An aspartate at the very end of the target chain marks one edge of this largely helical site. The target is an anaerobic regulatory protein of the CRP/FNR transcriptional regulator family, from Alteromonadales, and the binder is a nanobody. All structures and binding effects described here are calculated, not measured.

Target sequence: MSLDINKVVIKTSLTSCFGSHFKEVEGANAFIDELAEDAEEVSFAQGEYVFREKDAPEYVYIPESGSLMLERSTASGSRQVFAFLFTGNLAGLSENVSYSFSAKALTNCVVIRISRKLMQDIFDKYPAVAKRYHDVTGHILSLILDQLFIMGQKSAHQRLAHFLLDMEHRLGRGTHRFLLPMSRQDIADYLGMSLETASRGFSKLKKDGLISIESNYQITVTDSEKLISYAD

Starting nanobody: QVQLVESGGGLVQAGGTLKLSCAASGSISIMSQLAWYRQAPGKQRELVASIMGGYFTSYADSVKGRFTISKDNAENTLYLRMNSLKPEDTAVYYCKATRLSGLTLSEYWGQGTQVTVSS

In silico complex, binder last:
Amino acid sequence: MSLDINKVVIKTSLTSCFGSHFKEVEGANAFIDELAEDAEEVSFAQGEYVFREKDAPEYVYIPESGSLMLERSTASGSRQVFAFLFTGNLAGLSENVSYSFSAKALTNCVVIRISRKLMQDIFDKYPAVAKRYHDVTGHILSLILDQLFIMGQKSAHQRLAHFLLDMEHRLGRGTHRFLLPMSRQDIADYLGMSLETASRGFSKLKKDGLISIESNYQITVTDSEKLISYAD
Amino acid sequence: QVQLVESGGGLVQAGGTLKLSCAASGSISIMSQLAWYRQAPGKQRELVASIMGGYFTSYADSVKGRFTISKDNAENTLYLRMNSLKPEDTAVYYCKATRLSGLTLSEYWGQGTQVTVSS
């Protein structure tokens, strides 16, 4: 395994977690260097679980390639999909005694894993980094709460349009074309709607000329202005 | 990667009006926060105005009642209308967009536009 590749992925993930000025924090480079020495590459096949909810949280995971989905079962036995994770997103850094969600590979994946215990020990060596992490986590929580309020005000079709714009942003690489790695059921569970409602939503957007759908979940946003309007 | 480009800055006399624009290369309708910051020479960058979740506006006390933040999702543009400008408003003004997707925070900044208010 290449230390340079691990450093790039870890630094990208930490920058995403801490904000754009993380590299200027005292000890940030040394912190990354120590994490990279512990890091391991691990491969997962499509459909495999990287970790399961209620298991002891031994590792933190960062996808190097492929896509992951965070999910859990609700009390009613249905499934909740919490998030989709792509290259450089961080999973499993939890302060509780067990993982709150299962992480499932949506594609064949290579992930970087780091001992959670060691990561916590390294945080103790770099108090400025640890303080920055706690500050960023508080800011993220505030943004999540505002986002949940706003998404609770949107109809099913508005949520689907918003999701597609988000995926275009995260997966389109600056274009309007992207491949959705998750199923329609996964999207429905993520957006809090039935599979039937999600499927009708996709069909409506296609019929109205806002998106095109090719085989294997390839989406093109064909009328960005109208799709943005639908999301409002 | 979203790019943000500010425009509309310049020199204006006290009491004047300016409207700043921030053009985005990607959709602003999916951003969790849109904001204007400013930095006067020798001072820390400070928040001027923000839109949280597309609905909740907030203003620094020093600009309340004089500045108005707004956006146009269709044009992917964020605005700051500045009325009753004072010399103390002189600063570089920066556009910021924040996207929270799952647990990942992405922040985008513009390069800034200079506003100078003469007395």
């Amino acid at each position: 395994m290449s230390l340079d590749i691990n450093k790039v992925v870890i630094k990208t993930s930490l920058t995403s977690c801490f904000g754009s000025h993380f590299k200027e924090v005292e000890g940030a480079n040394a912190f990354i260097d120590e994490l990279a020495e512990d890091a391991e590459e691990v491969s997962f096949a499509q459909g495999e679980y990287v970790f399961r909810e209620k298991d002891a949280p031994e590792y933190v995971y960062i996808p190097e390639s492929g896509s992951l989905m965070l999910e859990r079962s609700t009390a009613s036995g249905s499934r909740q999909v919490f998030a989709f994770l792509f290259t450089g997103n961080l999973a499993g850094l939890s302060e509780n005694v067990s993982y709150s969600f299962s992480a499932k590979a949506l594609t064949n994946c290579v992930v970087i894993r780091i001992s959670r215990k060691l990561m916590q020990d390294i945080f103790d060596k770099y108090p400025a980094v640890a303080k920055r992490y706690h500050d960023v986590t508080g800011h993220i929580l505030s943004l999540i709460l505002d986002q949940l309020f706003i998404m609770g005000q949107k109809s099913a079709h508005q949520r689907l349009a918003h999701f597609l714009l988000d995926m275009e942003h995260r997966l389109g690489r600056g274009t309007h074309r992207f491949l959705l790695p998750m199923s329609r059921q996964d999207i429905a569970d993520y957006l809090g709607m039935s599979l039937e409602t999600a499927s009708r939503g996709f069909s409506k957007l296609k019929k109205d000329g806002l998106i095109s759908i090719e085989s294997n979940y390839q989406i093109t946003v064909t009328d960005s202005e109208k799709l943005i309007s639908y999301a409002d | 990667q979203v790019q943000l480009v500010e425009s509309g800055g310049g020199l204006v006399q006290a009491g004047g009006t300016l409207k700043l624009s921030c053009a985005a290369s990607g959709s602003i309708s999916i951003m969790s926060q849109l904001a204007w910051y400013r930095q006067a020479p020798g001072k820390q960058r400070e928040l001027v105005a923000s839109i949280m979740g597309g609905y909740f506006t907030s203003y620094a006390d020093s600009v309340k009642g004089r500045f108005t933040i707004s956006k146009d999702n269709a044009e992917n543009t964020l605005y700051l209308r500045m009325n009753s400008l004072k010399p103390e408003d002189t600063a570089v003004y920066y556009c910021k967009a924040t996207r929270l997707s799952g647990l990942t925070l992405s922040e985008y900044w513009g390069q800034g536009t200079q506003v100078t208010v003469s007395s």

Residues are numbered sequentially along each chain, not by an antibody scheme. Every swap alters the binder and is compared with the running best.

## Round 1

Q: What does R99K do in CDR3?

A: It far outperforms the start in silico and is kept. Like the arginine, Lys99 forms a salt bridge with target Asp166 and rests against target His169. Binder Gln33 gains a hydrogen bond to target His139 while other bonds rearrange, so the shorter cation may let the loops settle better.

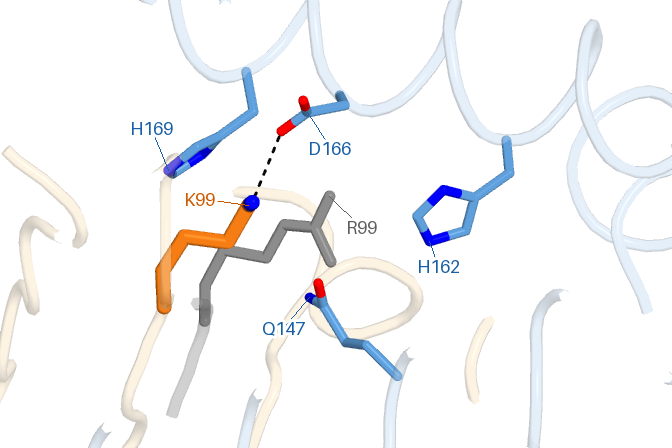
R99K near target Asp166 and His169, with the old side chain gray, the new one orange and target residues blue. These views use one predicted model apiece and draw its polar contacts as dashes; the text goes by what most predictions agree on, which may be fewer bonds.

## Round 2

Q: How does L105F fare in CDR3?

A: The calculation disfavors it. Leu105 lies against target His21, His139 and Ile140, with a backbone hydrogen bond to His21. Phenylalanine keeps Ile140 and reaches Gly19 but loses both histidines, suggesting that a ring fits poorly.

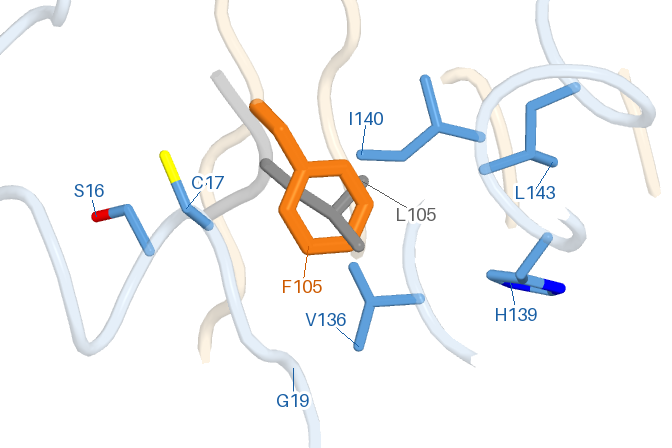
L105F beside target Gly19, His139 and Ile140.

## Round 3

Q: What follows from F56T in CDR2 with L100Q in CDR3?

A: The pair underperforms in silico. Thr56 gives up the phenylalanine's contacts with target Asp146 and Phe149. Gln100 retains target Ile140 but loses Leu143 and Ile144, and the binder shifts. Both swaps remove hydrophobic surface, so either could be responsible.

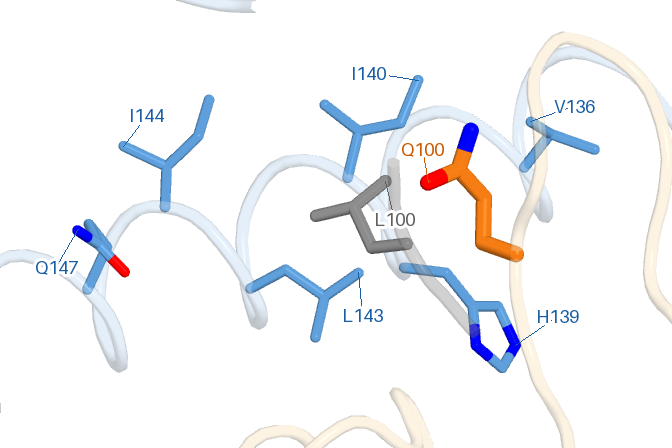
L100Q facing target Ile140, Leu143 and Ile144.

## Round 4

Q: What about S29L in CDR1 with L103F in CDR3?

A: Together they are predicted to be advantageous, and both carry forward. Where serine only grazed the target, Leu29 nestles against its Ile228, Ala231 and Asp232. Phe103 keeps target Phe82 and adds Ile144. Either may help by burying more nonpolar surface.

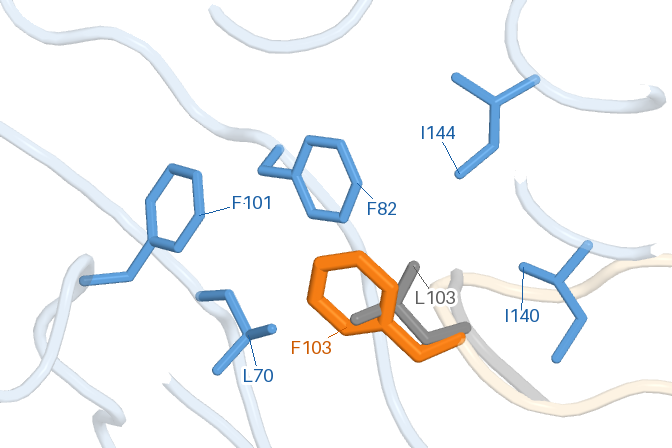
L103F among target Leu70, Phe82 and Ile144.

## Round 5

Q: How does Y108W in CDR3 compare?

A: It is predicted to be tolerated, without displacing the running best. Tryptophan still leans on target His169 but lacks the tyrosine's hydrogen bond to it, apparently at little cost.

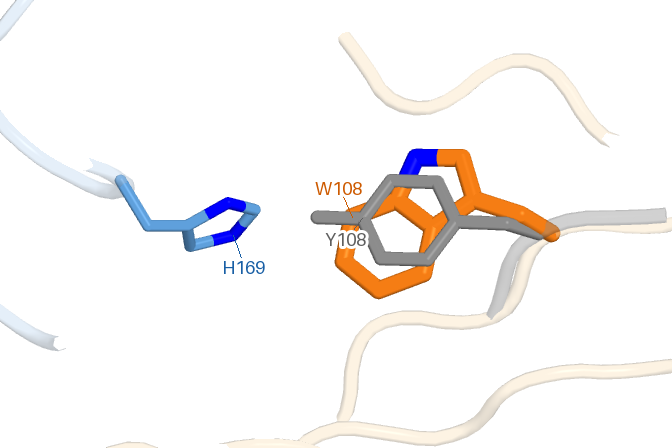
Y108W next to target His169.

## Round 6

Q: What happens with L29F and F103Y?

A: The calculation is indifferent, so neither is adopted. Phe29 adds target His162 and Leu165 to the leucine's contacts, while binder Ile30 loses His162 and Asp166. Tyr103 holds target Phe82 but drops Ile144. Gains and losses may cancel.

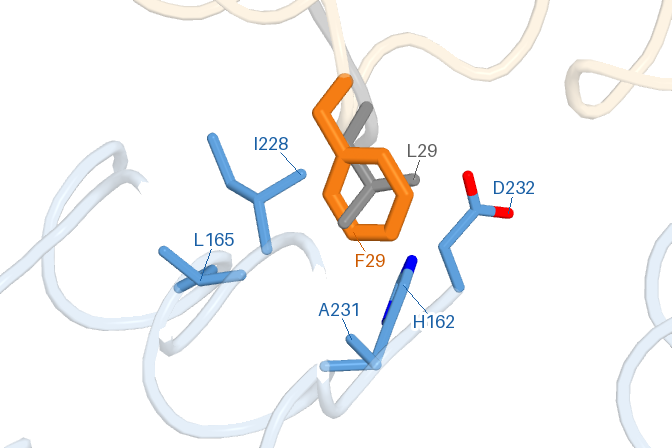
L29F near target His162, Leu165 and Ile228.

## Round 7

Q: And Y108T?

A: This swap is neutral in silico and is not kept. Threonine has no lasting contact with the target, so the tyrosine's hold on target His169 seems dispensable.

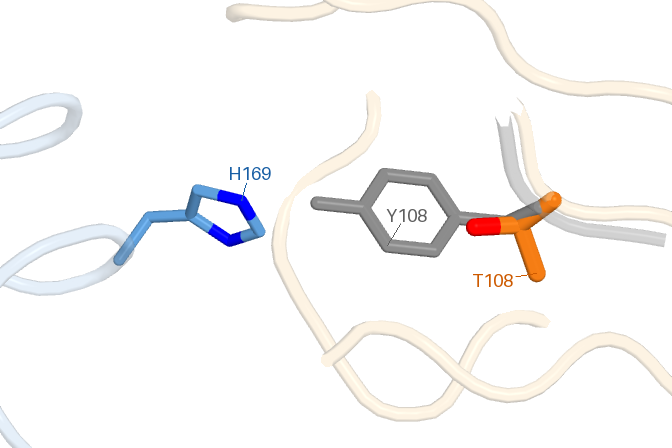
Y108T beside target His169.

## Round 8

Q: What is the effect of I30Q in CDR1?

A: It is predicted to be severely damaging. Ile30 sits against target His162, Leu165, Asp166 and His169. Glutamine touches His169 and hydrogen-bonds to the Leu165 backbone, but the binder moves and its Ser32 and Met52 leave target Leu143. A branched hydrophobe here probably anchors the pose.

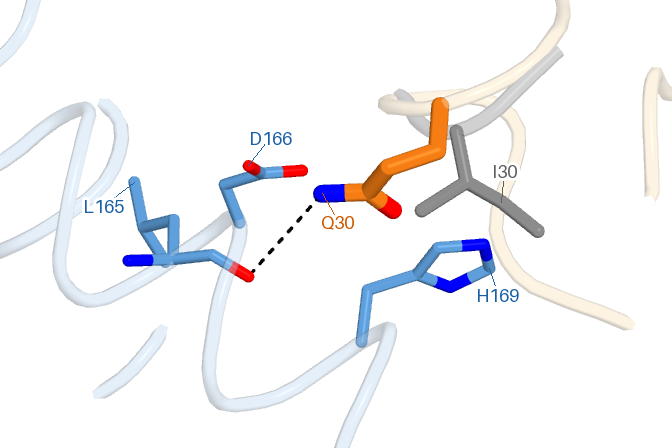
I30Q near target Leu165, Asp166 and His169, with the old binder laid onto the new pose.

## Round 9

Q: How do Y55T in CDR2 and L105I fare together?

A: They are predicted to be tolerated, leaving the running best unchanged. Thr55 loses the tyrosine's contact with target Ile150. Ile105 loses target His139 but preserves Ile140 and the backbone bond to His21. A new bond from the binder's Gly53 backbone to target Asp146 may compensate.

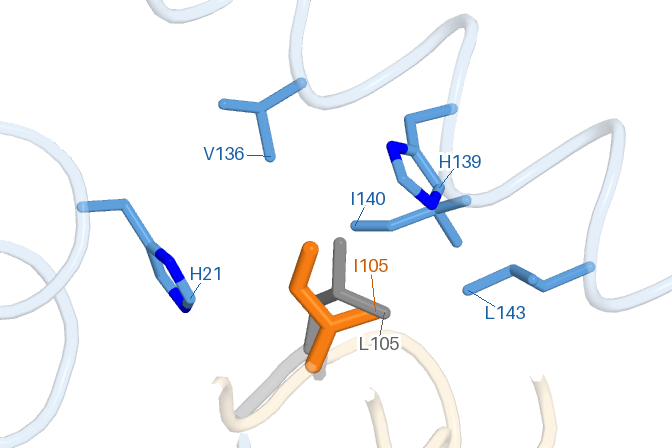
L105I among target His21, His139 and Ile140.

## Round 10

Q: What comes of I30S with S101L in CDR3?

A: The calculation strongly disfavors them, and no reliable binding mode emerges. Ser30 removes the isoleucine's hydrophobic bulk, while Leu101 enlarges a serine that only brushed target Arg170. Either could be the cause.

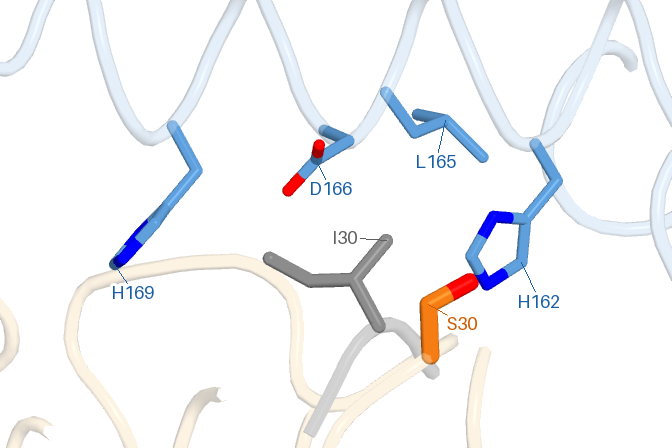
I30S near target His162, Leu165, Asp166 and His169, with the variant laid onto the earlier design's pose.

## Round 11

Q: What about L29S with K99R?

A: This pair underperforms badly in silico, leaving the binder's placement uncertain. Both swaps restore starting residues, giving up the leucine on target Ile228 and the lysine at target Asp166. The result agrees with rounds 1 and 4 but cannot apportion the loss.

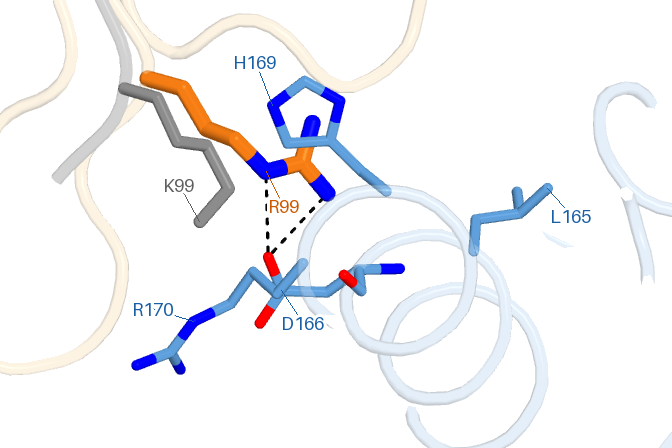
K99R beside target Asp166, His169 and Arg170.

## Round 12

Q: What does S106E do in CDR3?

A: Favored by the calculation, it joins the running best. Serine had no consistent partner, whereas Glu106 hydrogen-bonds to target His169, which binder Tyr108 stops doing in this model. The longer reach and carboxylate plausibly suit the histidine.

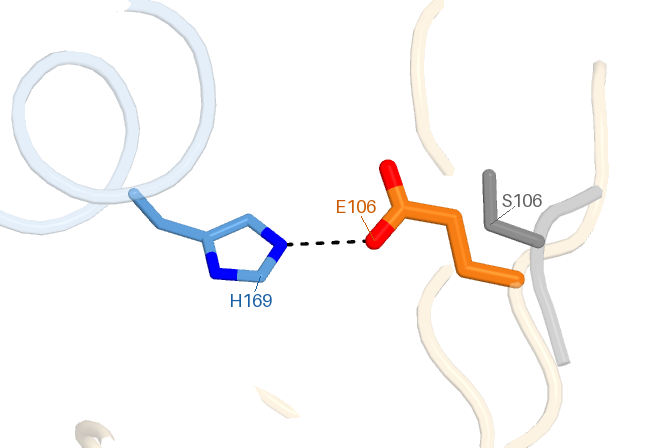
S106E next to target His169.

## Round 13

Q: How do G54S and Y55R perform in CDR2?

A: They outperform the running best in silico and are retained. Unlike the unengaged glycine, Ser54 hydrogen-bonds to target Asp146 through backbone and side chain, and meets Phe149 and Ile150. Arg55 trades the tyrosine's Ile150 contact for a salt bridge with target Asp232. Both complement acidic residues, though their contributions cannot be separated.

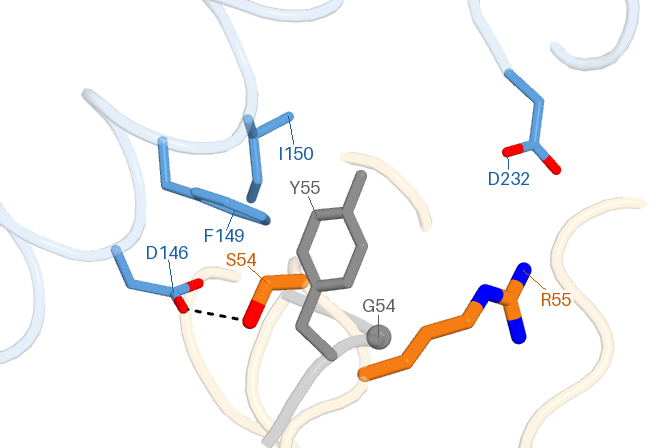
G54S and Y55R near target Asp146, Phe149, Ile150 and Asp232, with the old binder laid onto the new pose.

## Round 14

Q: What does L29F do alone?

A: It is predicted to be damaging. Phe29 loses the leucine's hold on target His162, Ile228, Ala231 and Asp232, and binder Ile30 slips off His162, Leu165 and Asp166. The ring was accommodated in round 6, so its fit seems to depend on the surrounding design.

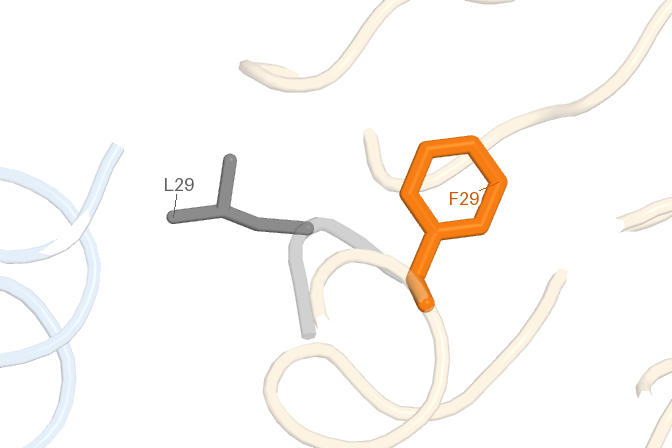
L29F with the old binder laid onto the new pose and no target residue close enough to draw.

## Round 15

Q: What results from L29S with L100I?

A: The calculation heavily disfavors the combination. Ser29 keeps only target Ile228, and Ile100 holds target Ile140 and Leu143 but misses Ile144. Binder Lys99 also approaches the like-charged target Arg170. Thinner packing at either position may explain the drop.

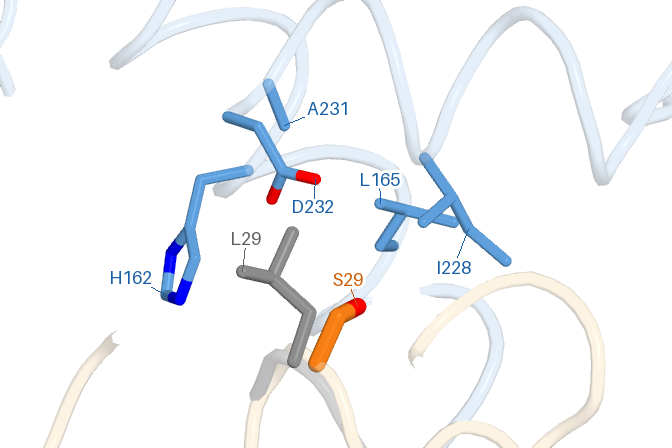
L29S near target His162, Ile228, Ala231 and Asp232.

## Round 16

Q: How does L105Y fare?

A: It underperforms by a wide margin in silico. Tyrosine keeps the leucine's partners, adds target Val136 and Leu143, and hydrogen-bonds to His139. However, binder Ser32, Gln33 and Met52 lose target Leu143, His139 and Ser142, respectively. The ring apparently gains contacts at its neighbors' expense.

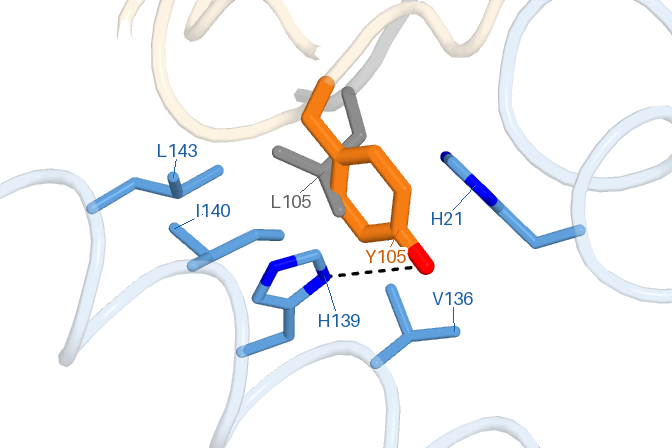
L105Y among target His21, Val136, His139 and Leu143.

## Round 17

Q: What is the effect of S101Y?

A: The swap is predicted to be highly damaging. Tyr101 still touches target Arg170 but lacks the serine's backbone bond to target Asn89, and binder Gly53 loses its bond to target Asp146. Bulk here may disturb how the loops sit.

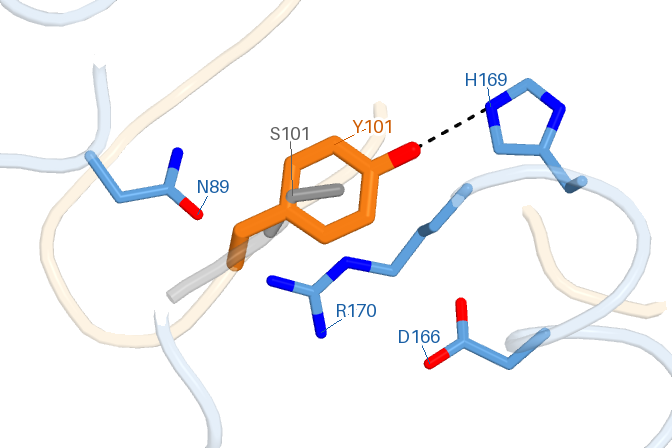
S101Y near target Asn89 and Arg170.

## What the target wants

The best design overall comes from round 13 and carries S29L, G54S, Y55R, R99K, L103F and S106E. It far outperforms the start in silico, with a confidently modelled interface.

Final nanobody: QVQLVESGGGLVQAGGTLKLSCAASGSILIMSQLAWYRQAPGKQRELVASIMGSRFTSYADSVKGRFTISKDNAENTLYLRMNSLKPEDTAVYYCKATKLSGFTLEEYWGQGTQVTVSS

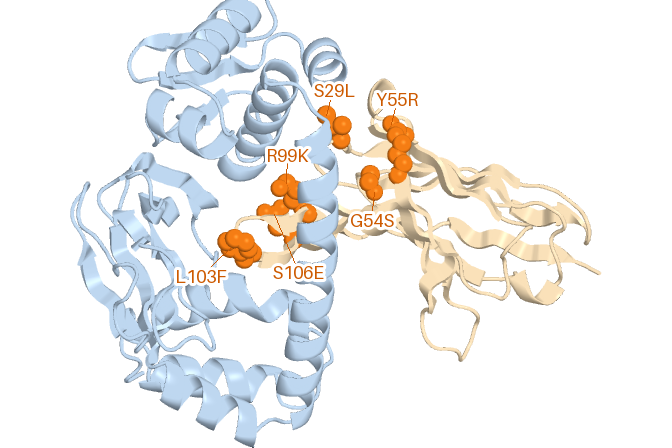
The final complex, with the target pale blue, the binder pale orange and side chains that differ from the start as orange spheres.

The predictions favor well-fitted hydrophobic side chains in two regions. In CDR1, Leu29 and Ile30 cover the target surface formed by His162, Leu165, Ile228 and Ala231. In CDR3, Leu100, Phe103 and Leu105 gather around target Ile140, Leu143 and Ile144.

Around these, the calculations favor polar partners: binder Lys99 for target Asp166, Glu106 for His169 and, assessed only as a pair, Ser54 for Asp146 and Arg55 for Asp232. Binder position 108 appears permissive.

They argue against polar residues at binder position 30, rings at 105, bulk at 101 and arginine at 99. Phenylalanine at 29 is unreliable, while serine at 29 and replacements for Leu100 are disfavored in paired swaps. Extra contacts are not predicted to help when they dislodge those already in place.